# Reading a copper repressor's surface with a nanobody

A tyrosine on one strand of the target met the nanobody from two directions, touching both its framework and its CDR2 loop. Around that tyrosine lay a mixed site of greasy side chains, exposed backbone and charges. The target was a CopY/TcrY family copper transport repressor from Lachnospiraceae, possibly just one domain of it, and the binder had 113 residues.

Target sequence: MRYDYKYRINNKDKGDLAMELKELTSAEQVVMKCIWDYGKDMPLQQLIENLKQDYGKDYKRTTIRTFVLHLEEKGYVTTYQIGKYSYINYLIEEQDYKEQELEKTKNFWYKESGFDLVKTLYKGKLNEGKLKKLKKLLEEIDD

Starting nanobody: DVQLVESGGGLVQPGGSLRLSCAASESIFRFNLMAWYRQGPGEQRELVAVINRDGSTIYADSVKGRFTISRDNAKNMVYLLMSNLRPEDTAVYYCNRNRLGPWGQGTQVTVSS

Every structure and every effect on binding here was computed by a model, and none was measured. Residues are numbered sequentially along each chain, without an antibody numbering scheme. A script chose the replacements, and each variant was built from the best design so far, the parent, and compared with it.

## 1. L33->M and N98->R

My one-word summary of the prediction for L33->M with N98->R would be: worse. In the parent, L33 of CDR1 rested against the target's T78, N89 and L91, while N98 of CDR3 also leaned on L91. Both new side chains were longer and may have crowded that patch. The model could not place the variant reliably, however, and the starting design remained the parent.

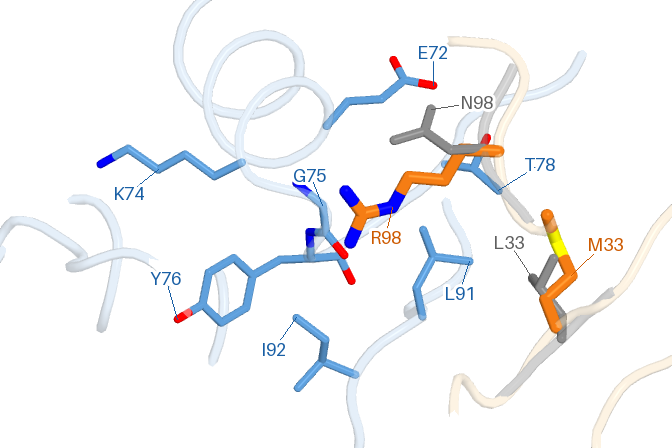
L33->M and N98->R laid onto the parent's pose near target T78 and L91, with old side chains in gray, new ones in orange and target residues in blue. The close-ups each come from a single predicted structure, whose polar contacts are dashed; the description keeps to bonds found in a majority of the models.

## 2. L33->V

According to the model, L33->V probably impaired recognition of the target. Valine kept the position hydrophobic but was a carbon shorter, and no dependable binding pose emerged. In this parent, it may have fallen short of the target's T78, N89 and L91, which leucine had reached. The replacement was dropped.

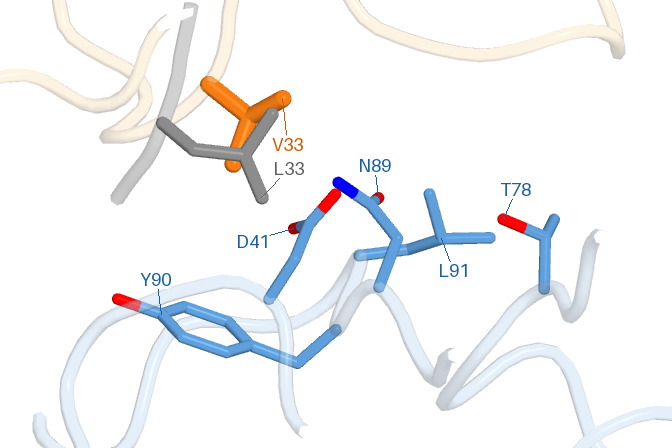
L33->V beside target T78, N89 and L91.

## 3. N32->K and D54->W

With N32->K and D54->W, the binder was predicted to underperform the parent. N32 in CDR1 had hydrogen-bonded to the target's N89 and the backbone of Y90, and D54 in CDR2 had formed a salt bridge with target K40. Tryptophan could not supply that negative charge, and lysine could only donate hydrogen bonds where asparagine could also accept them. Either change might explain the uncertain pose, and neither was kept.

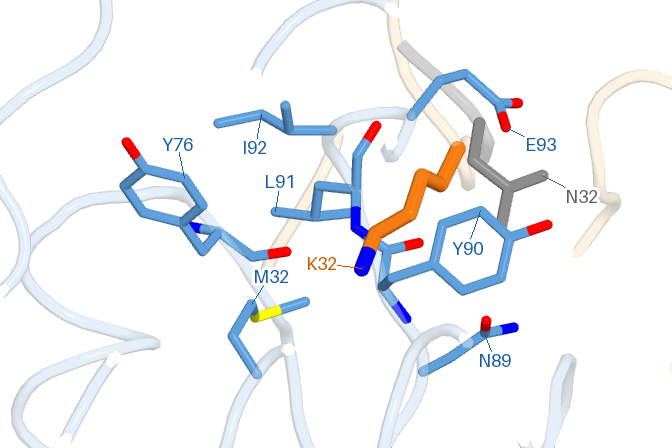
N32->K laid onto the parent's pose near target N89 and Y90.

## 4. R97->K and L100->F

On this prediction, R97->K with L100->F would weaken binding. Both sat in CDR3, where R97 had only grazed the target's T78 and L91, and L100 had lain against the helical residues E72 and E73. Lysine preserved the charge, while phenylalanine brought a rigid ring that may have fitted the helix poorly. With no trustworthy pose to test that idea, the cause stayed open, and the parent stood.

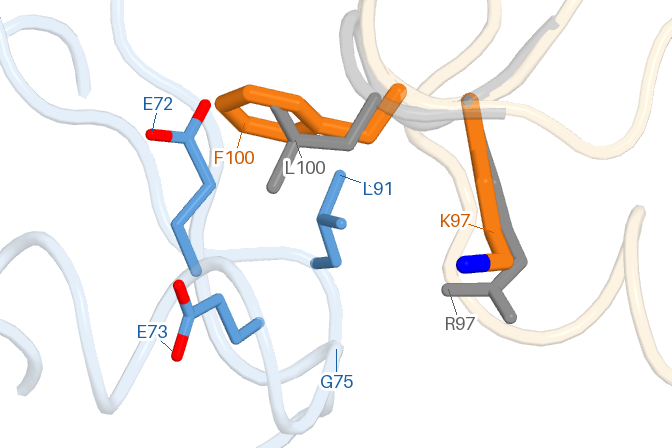
R97->K and L100->F laid onto the parent's pose near target E72, E73 and L91.

## 5. L33->Y and N52->D

In a word, the forecast for L33->Y with N52->D was worse. Tyrosine put a large ring where leucine had nestled against the target's T78, N89 and L91. In CDR2, N52 had touched target K40 and hydrogen-bonded to N89. Aspartate might seem a good neighbor for lysine, but it gave up the amide's hydrogen-bond donor. The model found no convincing arrangement, and the pair was discarded.

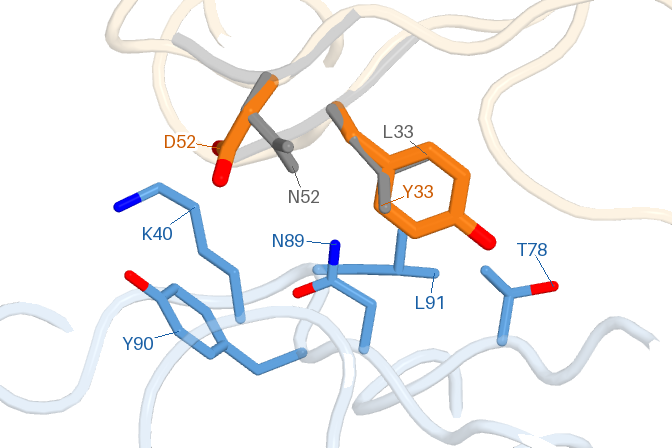
L33->Y and N52->D laid onto the parent's pose near target K40, T78 and N89.

## 6. I58->L and N98->H

The model suggested that I58->L with N98->H probably enhanced recognition. In CDR2, L58 kept isoleucine's contacts with the target's Y80 and I82 but lost the one with D41. In CDR3, H98 still touched target L91, and now also pressed against E72 and hydrogen-bonded to its backbone.

A ring that can both pack and hydrogen-bond plausibly suited this gap between helix and loop, although the two replacements were not tested separately. This variant became the parent.

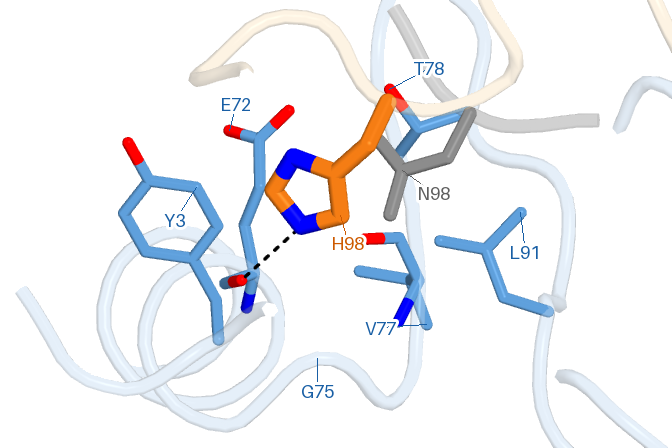
N98->H near target E72 and L91.

## 7. L58->Q

Given L58->Q, the binder fell far below the parent in the prediction. L58 had covered the target's Y80 and I82, an aromatic and an aliphatic side chain on the strands. Glutamine offered them a polar amide, and the model no longer settled on a pose. This lone replacement suggested that the patch favored a hydrophobic partner, and leucine stayed.

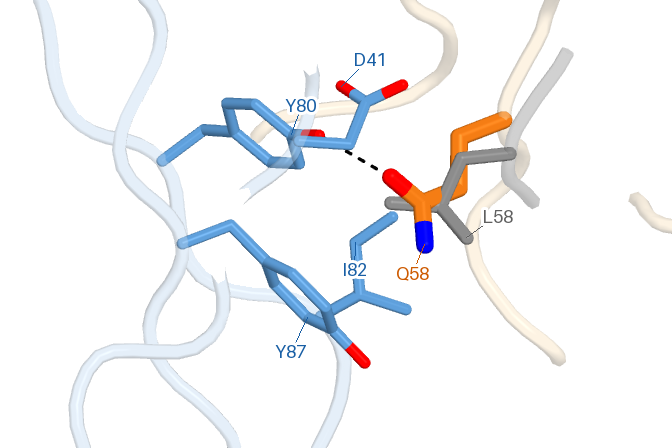
L58->Q beside target Y80 and I82.

## 8. F31->H and G101->F

Together, F31->H and G101->F would be expected to make binding much weaker. F31 in CDR1 had only brushed the target's L17 and L91, and G101 in CDR3 had no consistent contact, so lost contacts hardly explained the unresolved pose. Glycine permits backbone shapes that phenylalanine resists, and a distorted CDR3 was one possibility. Neither replacement went forward.

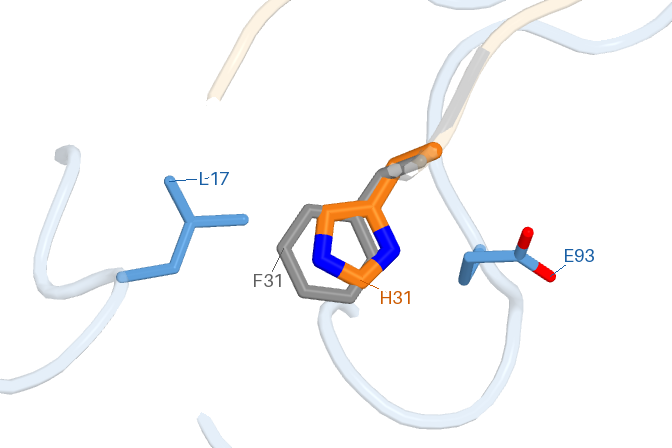
F31->H laid onto the parent's pose near target L17 and E93.

## 9. F29->Y and L33->V

Summed up briefly, the prediction for F29->Y with L33->V was far better. Position 29 in CDR1 made no lasting target contact with either ring. V33 only skimmed the target's T78, Y80, N89, Y90 and L91, where leucine had packed more firmly. Meanwhile, the binder's R97 gained a hold on target L91, packing against it and hydrogen-bonding to its backbone.

The smaller valine may have let the loops settle differently. Yet L33->V alone had been predicted to hurt the starting design, so any benefit presumably depended on Y29, the earlier L58 and H98, or both. This variant took over as parent.

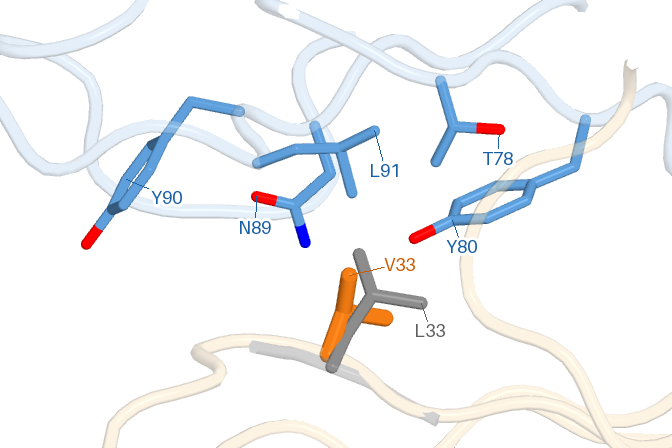
L33->V among target T78, Y80, N89, Y90 and L91.

## 10. R30->K and L58->V

By the model's account, R30->K with L58->V probably impaired recognition severely. In this parent, R30 of CDR1 formed a salt bridge with the target's D96, and L58 lay against D41 and I82. Both replacements kept the chemical class but shortened the reach, which may have mattered at either site. The variant could not be positioned with confidence and was set aside.

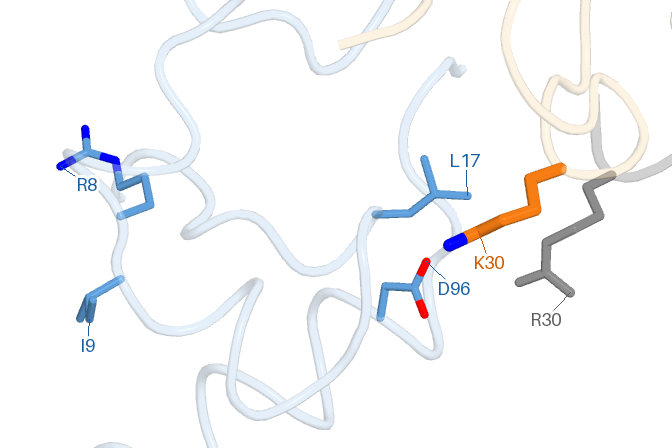
R30->K near target L17 and D96.

## 11. R99->D

Carrying R99->D, the binder was predicted to trail the parent by a wide margin. R99 in CDR3 had made a salt bridge with the target's E72, a hydrogen bond to T79 and a backbone hydrogen bond to T78. Aspartate was much shorter and reversed the charge, probably turning attraction to E72 into repulsion. No reliable pose remained, and arginine was retained.

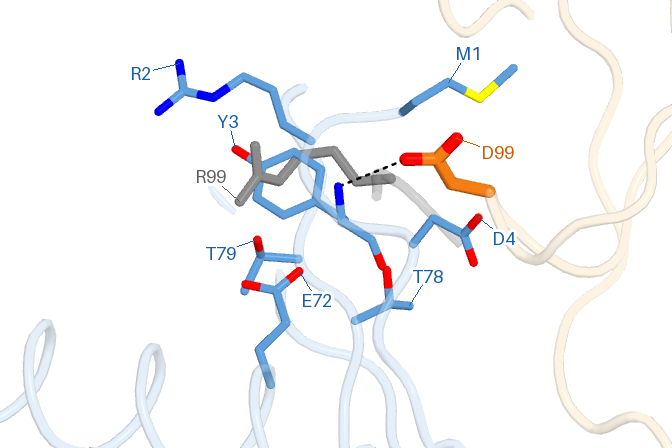
R99->D near target E72, T78 and T79.

## 12. N32->Q

Going by the prediction, N32->Q would strengthen binding. N32 had hydrogen-bonded to the target's N89 and the backbone of Y90. Q32 gave up the bond to N89 but reached the backbone of G39, while still hydrogen-bonding to Y90 and packing against it. The binder's neighboring V33 now packed on target N89 as well.

The extra methylene apparently let the same amide chemistry span two parts of the site. This variant became the new parent.

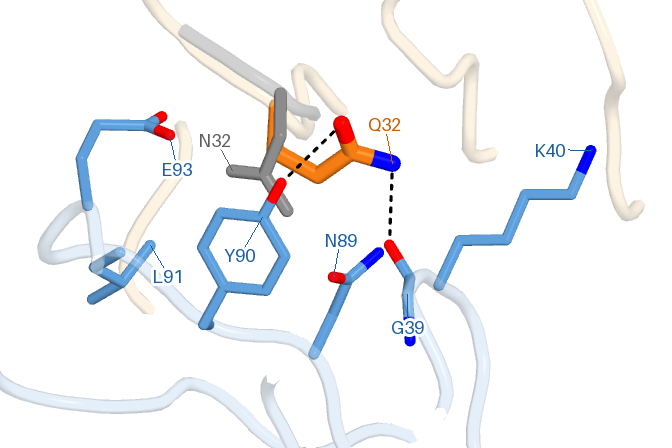
N32->Q near target G39, N89 and Y90.

## 13. Y59->V

One word covered the prediction for Y59->V: neutral. This CDR2 position made only glancing contact with the target's I82, whether it held tyrosine or valine. The ring evidently contributed little to the modelled interface, despite sitting next to the binder's sensitive L58. With no gain, the parent kept its tyrosine.

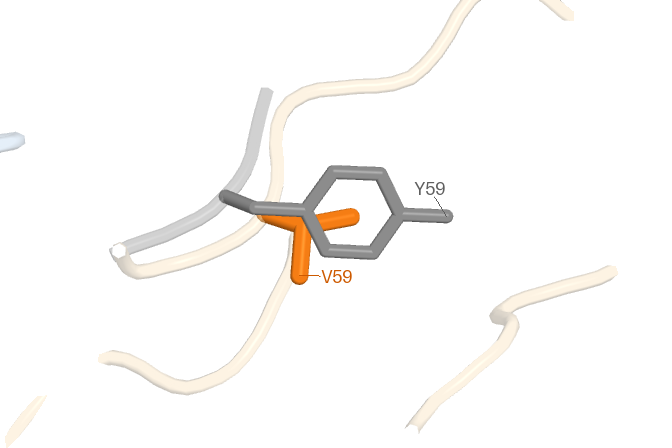
Y59->V, with no target residue close enough to be drawn.

## 14. S56->D and L58->N

As modelled, S56->D with L58->N probably did serious harm to recognition. In CDR2, S56 had hydrogen-bonded to the target's K40, and L58 had rested on D41 and I82. Aspartate could in principle pair with K40, but it also added negative charge near target D41. Asparagine made position 58 polar, as glutamine had. Either could have left the pose undetermined, and both were dropped.

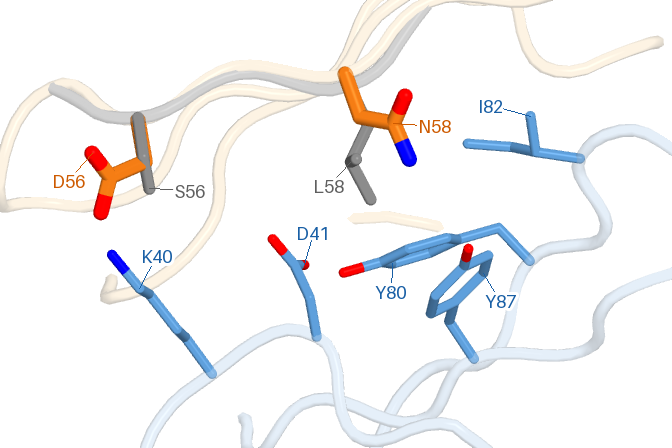
S56->D and L58->N laid onto the parent's pose near target K40, D41 and I82.

## 15. L58->V and R97->Y

With L58->V and R97->Y, the binder's predicted performance was far below the parent's. V58 still reached the target's I82 but lost D41. Y97 merely brushed T78 and L91, without arginine's hydrogen bond to the L91 backbone.

Elsewhere, the binder's Q32 lost its hydrogen bonds to target G39 and Y90, while H98 gained one to the backbone of V77. This suggested a shift across the interface, which could not be pinned on either replacement. The parent was unchanged.

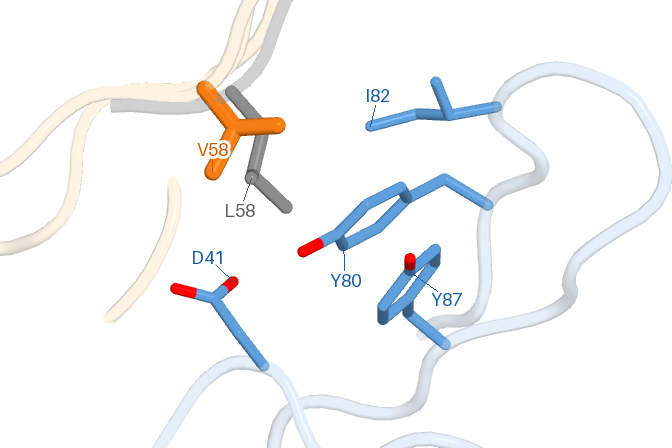
L58->V near target D41, Y80 and I82.

## 16. R30->K and Q32->Y

On the model's reading, R30->K with Q32->Y would weaken binding sharply. The binder's R30 now paired with the target's D16, and Q32 linked G39 and Y90. Lysine kept the charge but lacked arginine's broad hydrogen-bonding group, and tyrosine may have been too bulky and rigid to stand in for the amide. No credible pose came out, and neither replacement was adopted.

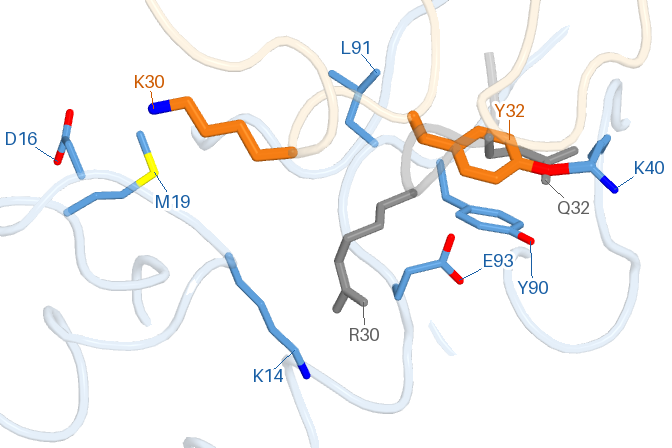
R30->K and Q32->Y near target D16, K40 and Y90.

## 17. Q32->Y and H98->N

My short verdict on the prediction for Q32->Y with H98->N would be: far worse. Tyrosine again displaced the amide that bonded to the target's G39 and Y90. Position 98 returned to asparagine, which in the starting design had touched target L91 without histidine's hold on E72. Both losses were plausible causes, but the pose was too uncertain to tell them apart. The parent stayed.

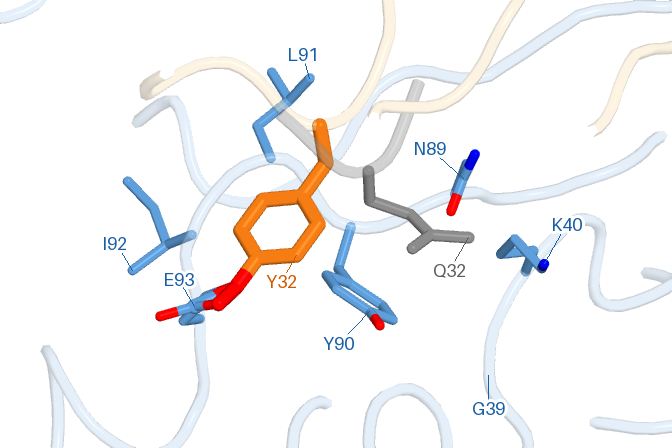
Q32->Y near target G39 and Y90.

## The resulting design

The best design was variant 12, carrying F29->Y, N32->Q, L33->V, I58->L and N98->H. It was predicted to bind far better than the starting nanobody, with moderate confidence in the modelled interface.

Final nanobody: DVQLVESGGGLVQPGGSLRLSCAASESIYRFQVMAWYRQGPGEQRELVAVINRDGSTLYADSVKGRFTISRDNAKNMVYLLMSNLRPEDTAVYYCNRHRLGPWGQGTQVTVSS

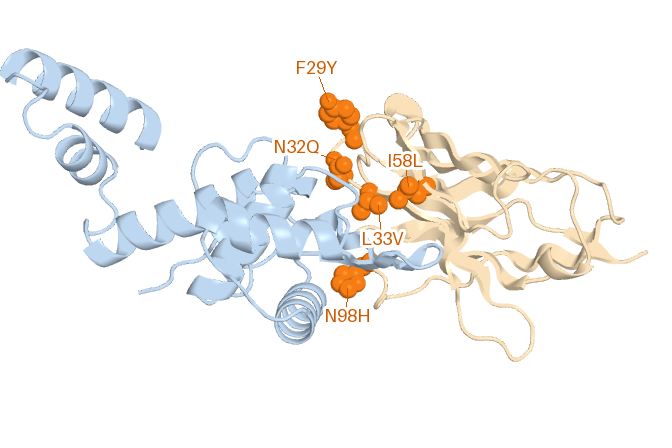
The whole final complex, with the target in pale blue, the binder in pale orange and side chains that differ from the start as orange spheres.

## What this target wants

The clearest lessons came from single replacements. The predictions favored a long, positive side chain at binder position 99 facing target E72, glutamine at 32 bridging G39 and Y90, and hydrophobic leucine at 58 against I82.

The favored design also used H98 between target E72 and L91, R97 on the L91 backbone, and L100 against E72 and E73. The binder's N52, D54 and S56 surrounded target K40, its L47 and V50 covered Y80, and its R30 and R53 paired with D16 and E93. These roles were modelled but not tested individually. Valine at 33 was favored only in company with other changes, and position 59 tolerated losing its ring.

The predictions argued most directly against an acid at 99 or a polar amide at 58. With less certainty, because they came in pairs, they also disfavored lysine or tyrosine at 32, methionine or tyrosine at 33, and even the conservative-looking R30->K and L58->V.